Engineer: The target is small ribosomal subunit protein uS15c from Zygnematales: MIQYCLLAKHSLFFEKQGSIEAQIASLTHRVIKLSLHLKNQKKDYASQRGLRKILGKRKRLLIYLLNTNPIQYEYLIKQLGIRGPKIESV

The starting antibody Fv, numbered sequentially along each chain, is: VH: EVQLVESGGGLVQPGGSLRLSCAASGFKIKDHPIHWVRQAPGKGLEWVAYILKLVDLISYADSVKGRFTISADTSKNTAYLQMNSLRAEDTAVYYCARRGYVSTRGGGSTTYRDLKYWGQGTLVTVSS VL: DIQMTQSPSSLSASVGDRVTITCRASQSIGSFFAWYQQKPGKAPKLLIYSASSLQSGVPSRFSGSRSGTDFTLTISSLQPEDFATYYCQQVLQTTWTFGQGTKVEIK

Predicted complex (target, then binder):
Amino acid sequence: MIQYCLLAKHSLFFEKQGSIEAQIASLTHRVIKLSLHLKNQKKDYASQRGLRKILGKRKRLLIYLLNTNPIQYEYLIKQLGIRGPKIESV
Amino acid sequence: EVQLVESGGGLVQPGGSLRLSCAASGFKIKDHPIHWVRQAPGKGLEWVAYILKLVDLISYADSVKGRFTISADTSKNTAYLQMNSLRAEDTAVYYCARRGYVSTRGGGSTTYRDLKYWGQGTLVTVSS
Amino acid sequence: DIQMTQSPSSLSASVGDRVTITCRASQSIGSFFAWYQQKPGKAPKLLIYSASSLQSGVPSRFSGSRSGTDFTLTISSLQPEDFATYYCQQVLQTTWTFGQGTKVEIK
């Protein structure tokens, strides 16, 4: 509950609409909503596919942010309460 | 097992063009930033450019912007540096390098930015 | 952009000596910093990442530290194979910069 309120405020805090940070925050909010929906609707395969698509988009944006502004990346993942994406090892 | 092999260096006149190749093995270049770093004879290291194909991210040093183009062909697992309008000061050994791998699931973004893997280098000489 | 000022430019030392090389960033870069070793005719080799973390396979006589914008590479007991040029690098900005290098020569 508190984390969802912080995510909503954090999304609105970003100054630019469509900024990478705002997009990641918005996708995280959608991940939370879909995950809660699927808790009680486990056979909703359309929503499961949608969740995987959103997670993939968020992963790519997180990788982009990590490479372009690592300080902002660390701030954002801490504020959103998410883990960074796994990057393929050697 | 991670290997980078540069090729395509040689002698070229000022104003000429040359394309360097960085053939990678032991990993997929789509998933890792690939860098070019050069070193003029008797001089220090100079970062040139990098590409991360996964998210279409490219960056150049100011000294080469507009003249050099970095690219990657994921089907050949090879990165390229197209060098145009070459100058004497571009004479250097050119290395390709890959960043070290670190899981970022628990943080630690600073460890994904070091240049752990290097090729042997290829010499470009720009001389009239 | 962030300039990396490395000192000294060269030094001479004997086997067994403690050697210290410094690098100063023109602004705060946190631990977005690495040290490299390069021997003549070879590609650079990563020694230290994240300012103080020792790369696997690097001898424990090498260490790195940070105080504000000042970074230090220390070789606790110089060995004959440590003849090389050492480079610092900032890895924070999208345009990366190296220090100018420190050549370590055995006396």
């Amino acid at each position: 509950m508190i984390q969802y309120c912080l995510l909503a405020k954090h999304s609105l805090f970003f100054e630019k609409q469509g900024s990478i940070e705002a997009q990641i925050a918005s996708l995280t909010h959608r991940v939370i909503k879909l995950s809660l929906h699927l808790k009680n609707q486990k056979k909703d395969y359309a929503s499961q596919r949608g969740l995987r698509k959103i997670l993939g988009k968020r992963k790519r944006l997180l990788i982009y942010l990590l490479n372009t502004n690592p300080i902002q990346y660390e701030y954002l993942i801490k504020q959103l309460g998410i883990r960074g994406p796994k990057i393929e090892s050697v | 097992e991670v290997q980078l092999v540069e090729s395509g260096g040689g002698l070229v006149q000022p104003g000429g063009s040359l394309r360097l190749s960085c053939a990678a093995s032991g990993f997929k270049i789509k998933d890792h930033p690939i860098h070019w770093v050069r070193q003029a004879p008797g001089k220090g290291l100079e970062w040139v450019a990098y590409i991360l194909k996964l998210v279409d991210l490219i960056s150049y040093a100011d000294s080469v912007k507009g003249r050099f183009t970095i690219s990657a062909d994921t089907s050949k697992n090879t990165a390229y540096l197209q060098m145009n309008s070459l100058r004497a000061e571009d004479t250097a050994v050119y290395y390709c390098a890959r960043r070290g791998y670190v899981s970022t699931r628990g943080g630690g973004s600073t460890t994904y930015r070091d240049l752990k893997y290097w090729g042997q280098g290829t010499l470009v000489t720009v001389s009239s | 952009d962030i300039q990396m000022t490395q000192s000294p430019s060269s030094l001479s030392a004997s086997v067994g000596d403690r050697v210290t090389i410094t690098c100063r960033a023109s602004q705060s870069i946190g631990s977005f910093f690495a040290w490299y070793q390069q021997k003549p005719g070879k590609a650079p080799k990563l020694l230290i990442y994240s300012a103080s973390s020792l790369q696997s396979g690097v001898p424990s006589r090498f260490s790195g530290s940070r105080s504000g914008t000042d970074f230090t590479l220390t070789i606790s007991s110089l060995q004959p194979e440590d003849f090389a040029t050492y480079y610092c690098q900032q890895v924070l900005q999208t345009t990366w910069t190296f220090g100018q290098g420190t050549k370590v020569e055995i006396k």

All structures and binding effects here are predictions, not measurements, and may be mistaken.

What does heavy-chain Y50→S + Y101→R + S109→I with light-chain L92→Q do?

Analyst: The modelled interaction gets weaker. In CDR-H3, position 101 stops touching target E88 and S89. Isoleucine 109 lacks serine's hydroxyl and trades hydrogen bonds with target E74 for packing against R83 and G84.

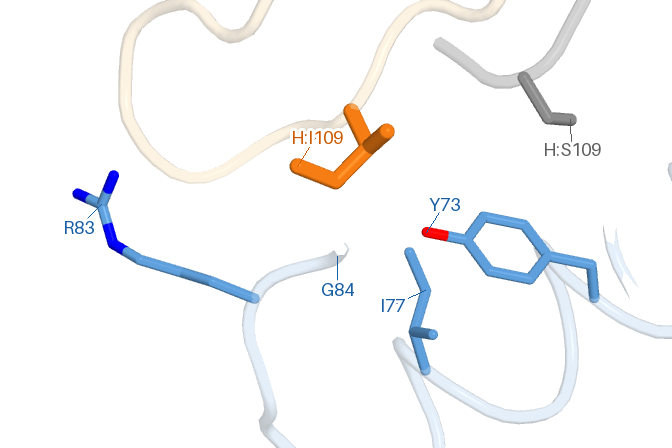
Heavy-chain S109→I, with the old side chain (gray) overlaid on the new (orange), near target Y73, I77, R83 and G84 (blue). Each close-up shows one of several predicted models, with close polar atoms joined by dashes; only those that persist from model to model count as bonds in the text.

Engineer: And heavy-chain D31→N + R105→Y + Y112→K + R113→K?

Analyst: Predicted binding weakens. In CDR-H3, R113 hydrogen-bonds to the target backbone at L66 and N67, while lysine, lacking the branched guanidinium group, only grazes that helix. Heavy-chain 112 also loses target I87.

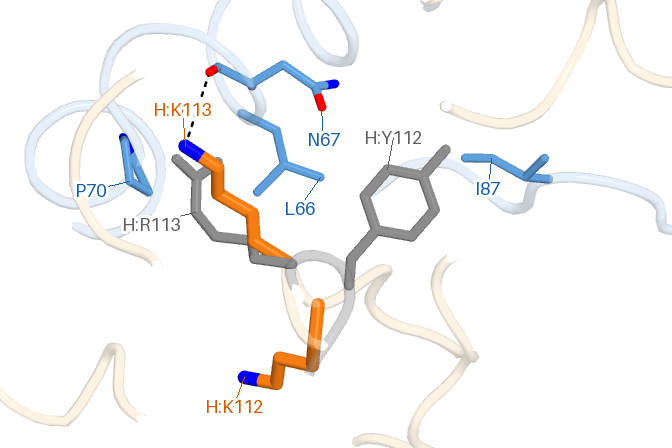
Heavy-chain R113→K + Y112→K beside target L66, N67, P70 and I87.

Engineer: What about heavy-chain R105→G + R113→V + Y117→W with light-chain F32→H?

Analyst: The modelled interaction is weaker. Light-chain histidine keeps CDR-L1 against target P70 and I71, but the short, nonpolar valine cannot replace heavy-chain R113's hydrogen bonds, and the antibody shifts.

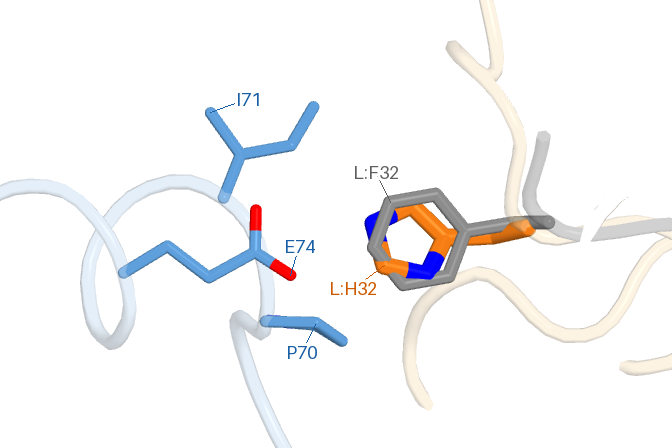
Light-chain F32→H beside target P70, I71 and E74.

Engineer: Heavy-chain V55→A + R99→S + Y101→F + G108→P?

Analyst: Predicted binding gets much weaker, with no reliable placement. Shortening V55 in CDR-H2 may cost packing against target R60, I63 and Y64, and serine 99 in CDR-H3 may not reach target N67.

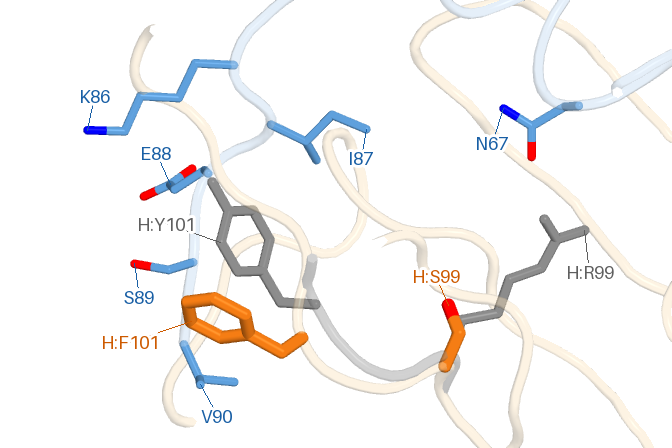
Heavy-chain Y101→F + R99→S overlaid on the parent pose, near target N67, E88 and S89.

Engineer: How does heavy-chain T104→V + R105→H + G107→Q with light-chain L92→F fare?

Analyst: It weakens the modelled interaction. Valine lacks threonine's hydroxyl, and CDR-H3 loses its hydrogen bond to the target's P85 backbone. Unedited heavy-chain S109 also loses packing against target Y73 and E74.

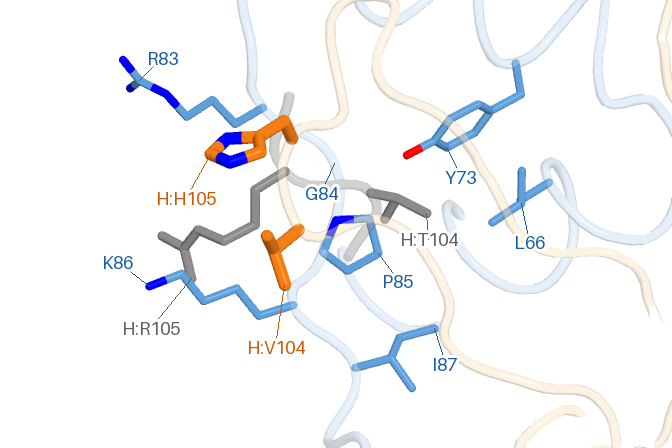
Heavy-chain T104→V + R105→H near target R83, P85 and K86.

Engineer: Heavy-chain Y50→F + L57→P + R99→K + R105→N?

Analyst: Computed binding is far weaker, and the pose is uncertain. L57 in CDR-H2 normally covers target Y64, N67 and T68. Proline could remove that packing or distort the loop.

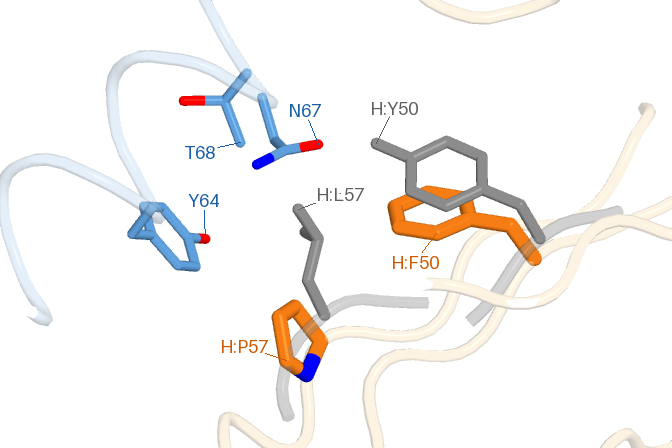
Heavy-chain L57→P + Y50→F overlaid on the parent pose, near target Y64, N67 and T68.

Engineer: And heavy-chain R99→N + R105→Y + Y112→H with light-chain L92→I?

Analyst: The modelled interaction weakens sharply. The three original CDR-H3 residues contact target N67, K86 and I87 respectively, but without a dependable pose it is unclear which contacts suffer.

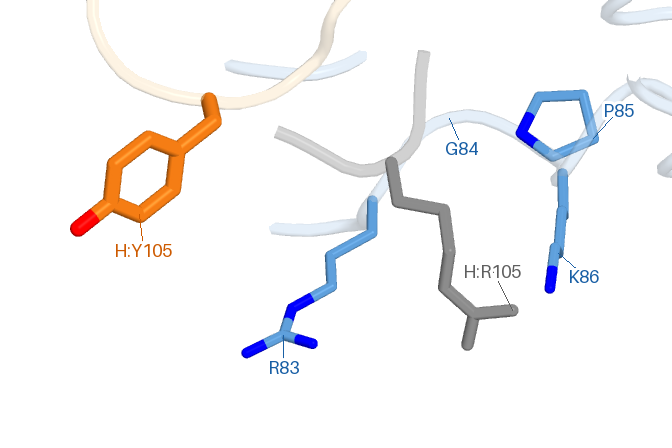
Heavy-chain R105→Y overlaid on the parent pose, near target R83 and K86.

Engineer: Heavy-chain V55→M + R98→K + S109→F with light-chain F32→L?

Analyst: Much weaker binding is predicted, again without a trustworthy placement. Phenylalanine 109 replaces a small hydrogen-bonding residue beside target Y73 and E74, so crowding is plausible.

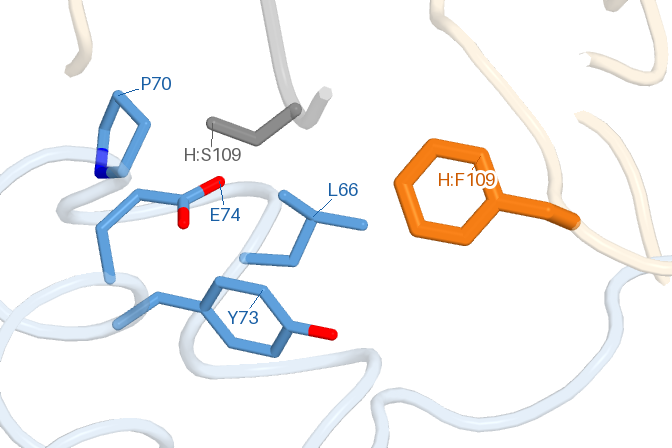
Heavy-chain S109→F overlaid on the parent pose, near target Y73 and E74.

Engineer: What about heavy-chain G100→V + V102→Y + D114→A with light-chain F32→Y?

Analyst: The modelled interaction gets much stronger, and this candidate becomes the parent sequence. Valine gives CDR-H3 position 100 a side chain to rest against target S89. Heavy-chain Y102 and A114 make no lasting contact, while light-chain Y32 keeps target P70 but loses I71.

The pose also shifts. Some contacts go, but heavy-chain R98 now hydrogen-bonds to the target's V90 backbone, heavy-chain Y101 bonds to target N67, and heavy-chain T111 meets target L66. CDR-H3 may be better seated, though no single edit can take the credit.

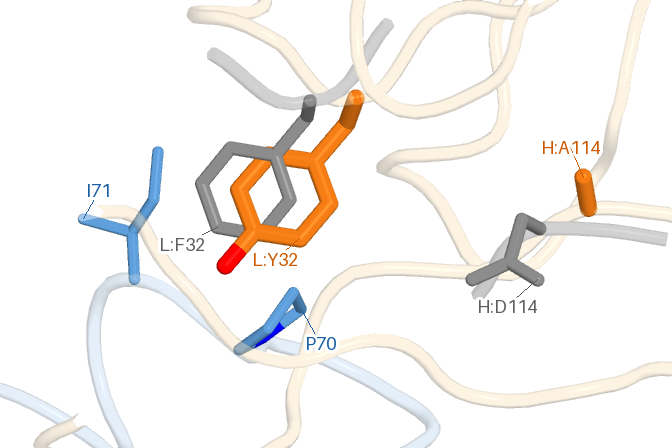
Light-chain F32→Y and heavy-chain D114→A, with target P70 and I71.

Engineer: Heavy-chain P33→N + L52→S + L54→Y + R113→K?

Analyst: Predicted binding is far weaker than the new parent's. N33 in CDR-H1 and Y54 in CDR-H2 gain hydrogen bonds to target N67 and R60. However, heavy-chain 113 leaves target P70, and heavy-chain S109 loses its bond to target E74. The new bonds apparently cannot compensate for the shifted fit.

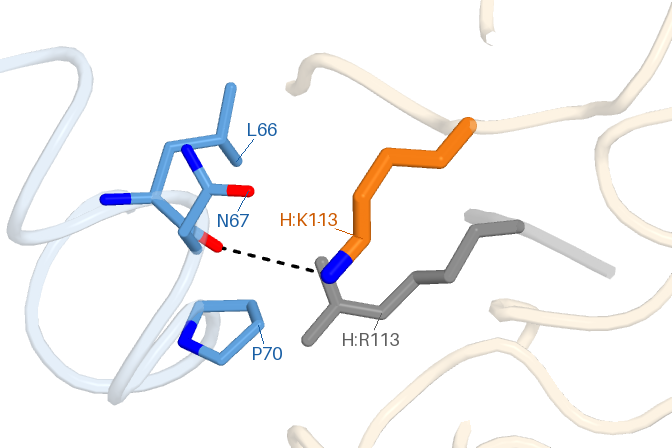
Heavy-chain R113→K beside target L66, N67 and P70.

Engineer: Heavy-chain V55→G + T104→A + T111→L with light-chain T94→S?

Analyst: This greatly weakens the modelled interaction and leaves the pose unresolved. Glycine removes a packing side chain from CDR-H2, and leucine may fit poorly where heavy-chain T111 nestles among target L66, P70, Y73 and E74.

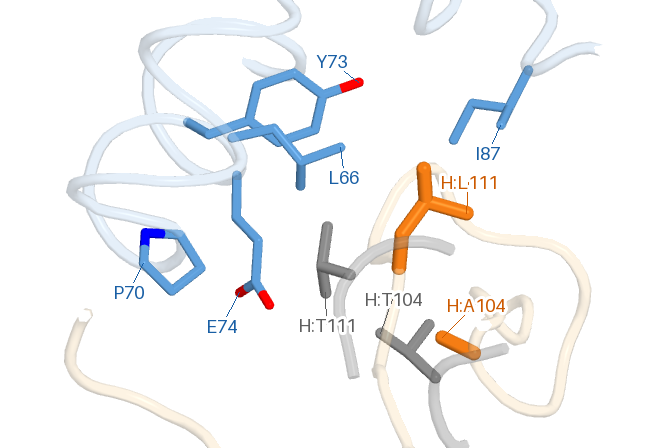
Heavy-chain T111→L + T104→A near target L66, P70, Y73 and E74.

Engineer: And heavy-chain Y50→R + R99→Q + T110→P with light-chain T95→Q?

Analyst: The modelled interaction strengthens, so all four edits join the parent sequence. In CDR-H3, glutamine's amide preserves the hydrogen bond to target N67 without a charge. Proline 110 settles against target I87, possibly stiffening the loop, and heavy-chain V100 gains target V90. Heavy-chain R50 only brushes the target, and light-chain Q95 has no stable contact.

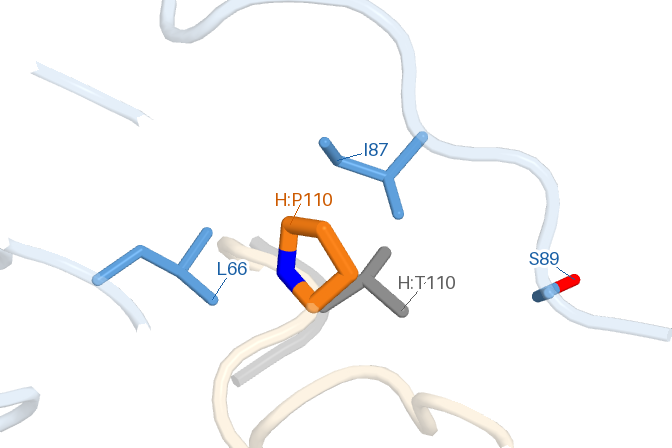
Heavy-chain T110→P beside target L66, I87 and S89.

Engineer: Heavy-chain V55→Y + L57→E + T104→K + S109→V?

Analyst: Computed binding becomes much weaker, even though lysine 104 forms a salt bridge with target E74. Heavy-chain 55 loses target Y64, 57 loses target N67, and 109 loses its hydrogen bond. A bulky ring and a charge may suit CDR-H2's packing surface poorly.

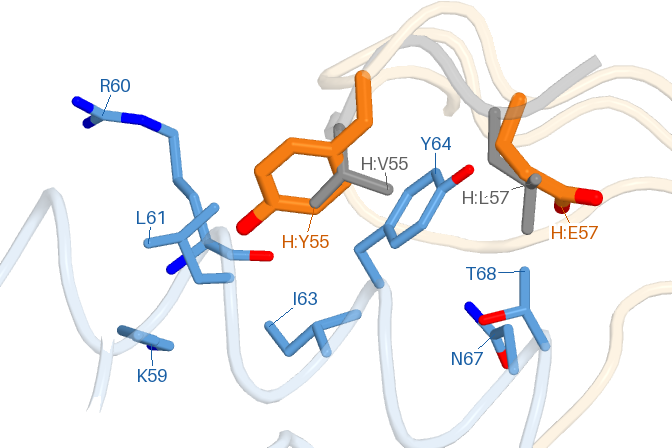
Heavy-chain V55→Y + L57→E beside target R60, I63, Y64 and T68.

Engineer: How about heavy-chain T111→V + Y117→R with light-chain Y32→F + L92→F?

Analyst: The modelled interaction is essentially unchanged, and the parent sequence stays. Valine keeps threonine's packing partners, suggesting that shape matters more than the hydroxyl. Both light-chain phenylalanines still cover target P70. Heavy-chain S109's bond to target E74 disappears, so it may be dispensable.

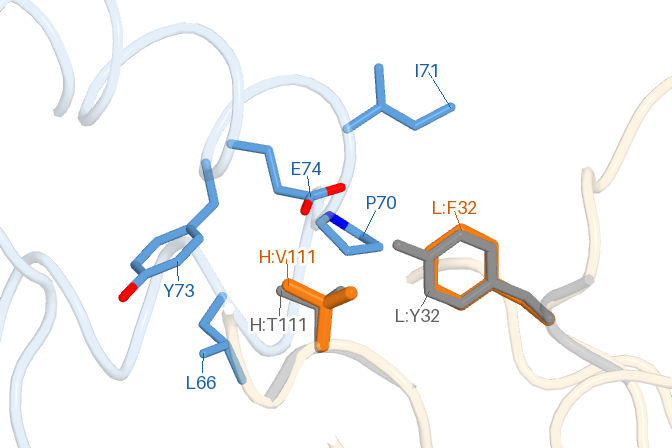
Heavy-chain T111→V and light-chain Y32→F near target L66, P70, Y73 and E74.

Engineer: Heavy-chain L57→F + Y101→K + Y117→F with light-chain T94→I?

Analyst: Predicted binding weakens greatly. Heavy-chain F57 and light-chain I94 keep their positions' contacts, but lysine 101 loses tyrosine's packing against target L66, N67 and I87, along with its hydrogen bond. That loss is a plausible cause, although the pose also moves.

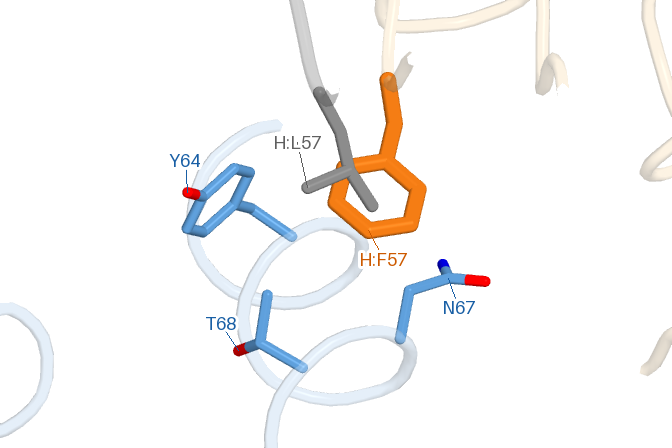
Heavy-chain L57→F beside target Y64, N67 and T68.

Engineer: Heavy-chain P33→H + R98→L + S109→R with light-chain Y32→M?

Analyst: The modelled interaction gets weaker. Leucine's side chain cannot keep heavy-chain R98's hydrogen bond to the target's V90 backbone. Arginine 109 lies near target R83, where the positive charges may repel.

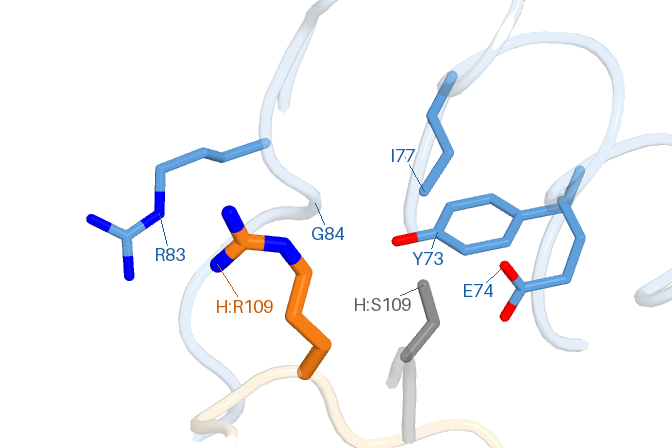
Heavy-chain S109→R near target E74 and R83.

Engineer: And heavy-chain L52→A + T111→L + Y117→R with light-chain Y32→E?

Analyst: A far weaker interaction is predicted. Leucine 111 merely skims target L66 and Y73, suggesting it fits poorly where threonine and valine both sit. Light-chain E32 still touches target P70, but heavy-chain H32 and S109 lose their hydrogen bonds to target E88 and E74.

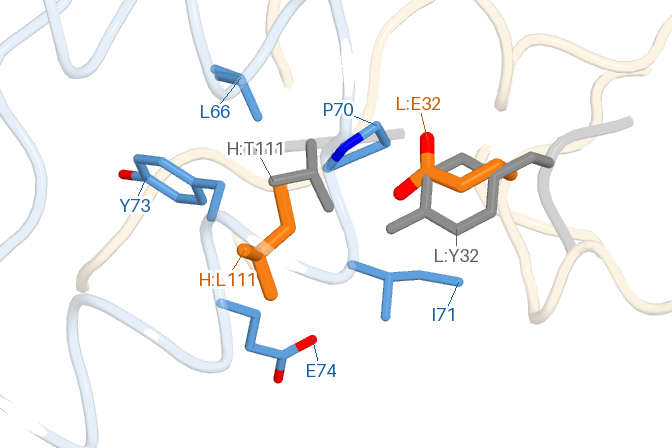
Heavy-chain T111→L and light-chain Y32→E near target L66, P70, Y73 and E74.

Engineer: Which candidate is best overall?

Analyst: It combines heavy-chain Y50→R + R99→Q + G100→V + V102→Y + T110→P + D114→A with light-chain F32→Y + T95→Q. Its predicted binding is much stronger than the starting antibody's, and its interface is confidently modelled.

Its sequence is: VH: EVQLVESGGGLVQPGGSLRLSCAASGFKIKDHPIHWVRQAPGKGLEWVARILKLVDLISYADSVKGRFTISADTSKNTAYLQMNSLRAEDTAVYYCARQVYYSTRGGGSPTYRALKYWGQGTLVTVSS VL: DIQMTQSPSSLSASVGDRVTITCRASQSIGSYFAWYQQKPGKAPKLLIYSASSLQSGVPSRFSGSRSGTDFTLTISSLQPEDFATYYCQQVLQTQWTFGQGTKVEIK

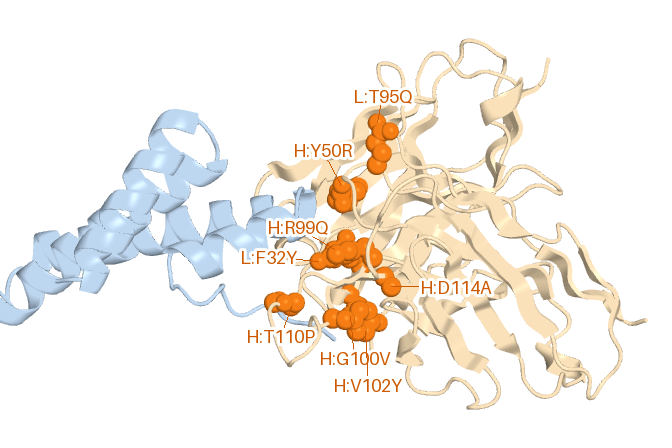
The final complex, with the target pale blue, the binder pale orange and the changed side chains as orange spheres.

Engineer: What does this target want from a binder?

Analyst: The predictions favor compact packing along the target's helical surface, plus a hold on its tail from I87 to V90. Because the edits come in groups, individual preferences remain inferences.

On the helical surface, they favor aliphatic heavy-chain V55 and L57 around target Y64, and small, branched threonine or valine at heavy-chain 111. An aromatic at light-chain 32 and a hydrophobic residue at light-chain 92 cover target P70. Heavy-chain Q99, Y101 and R113 supply hydrogen bonds around target N67. On the tail, heavy-chain V100 and P110 provide nonpolar packing, while heavy-chain H32 and R98 provide hydrogen bonds.

In the heavy chain, the predictions argue against replacing V55 or R113, putting a positive charge at 101, enlarging 109, or using leucine at 111. They also caution against adding a hydrogen bond or salt bridge at the expense of existing packing.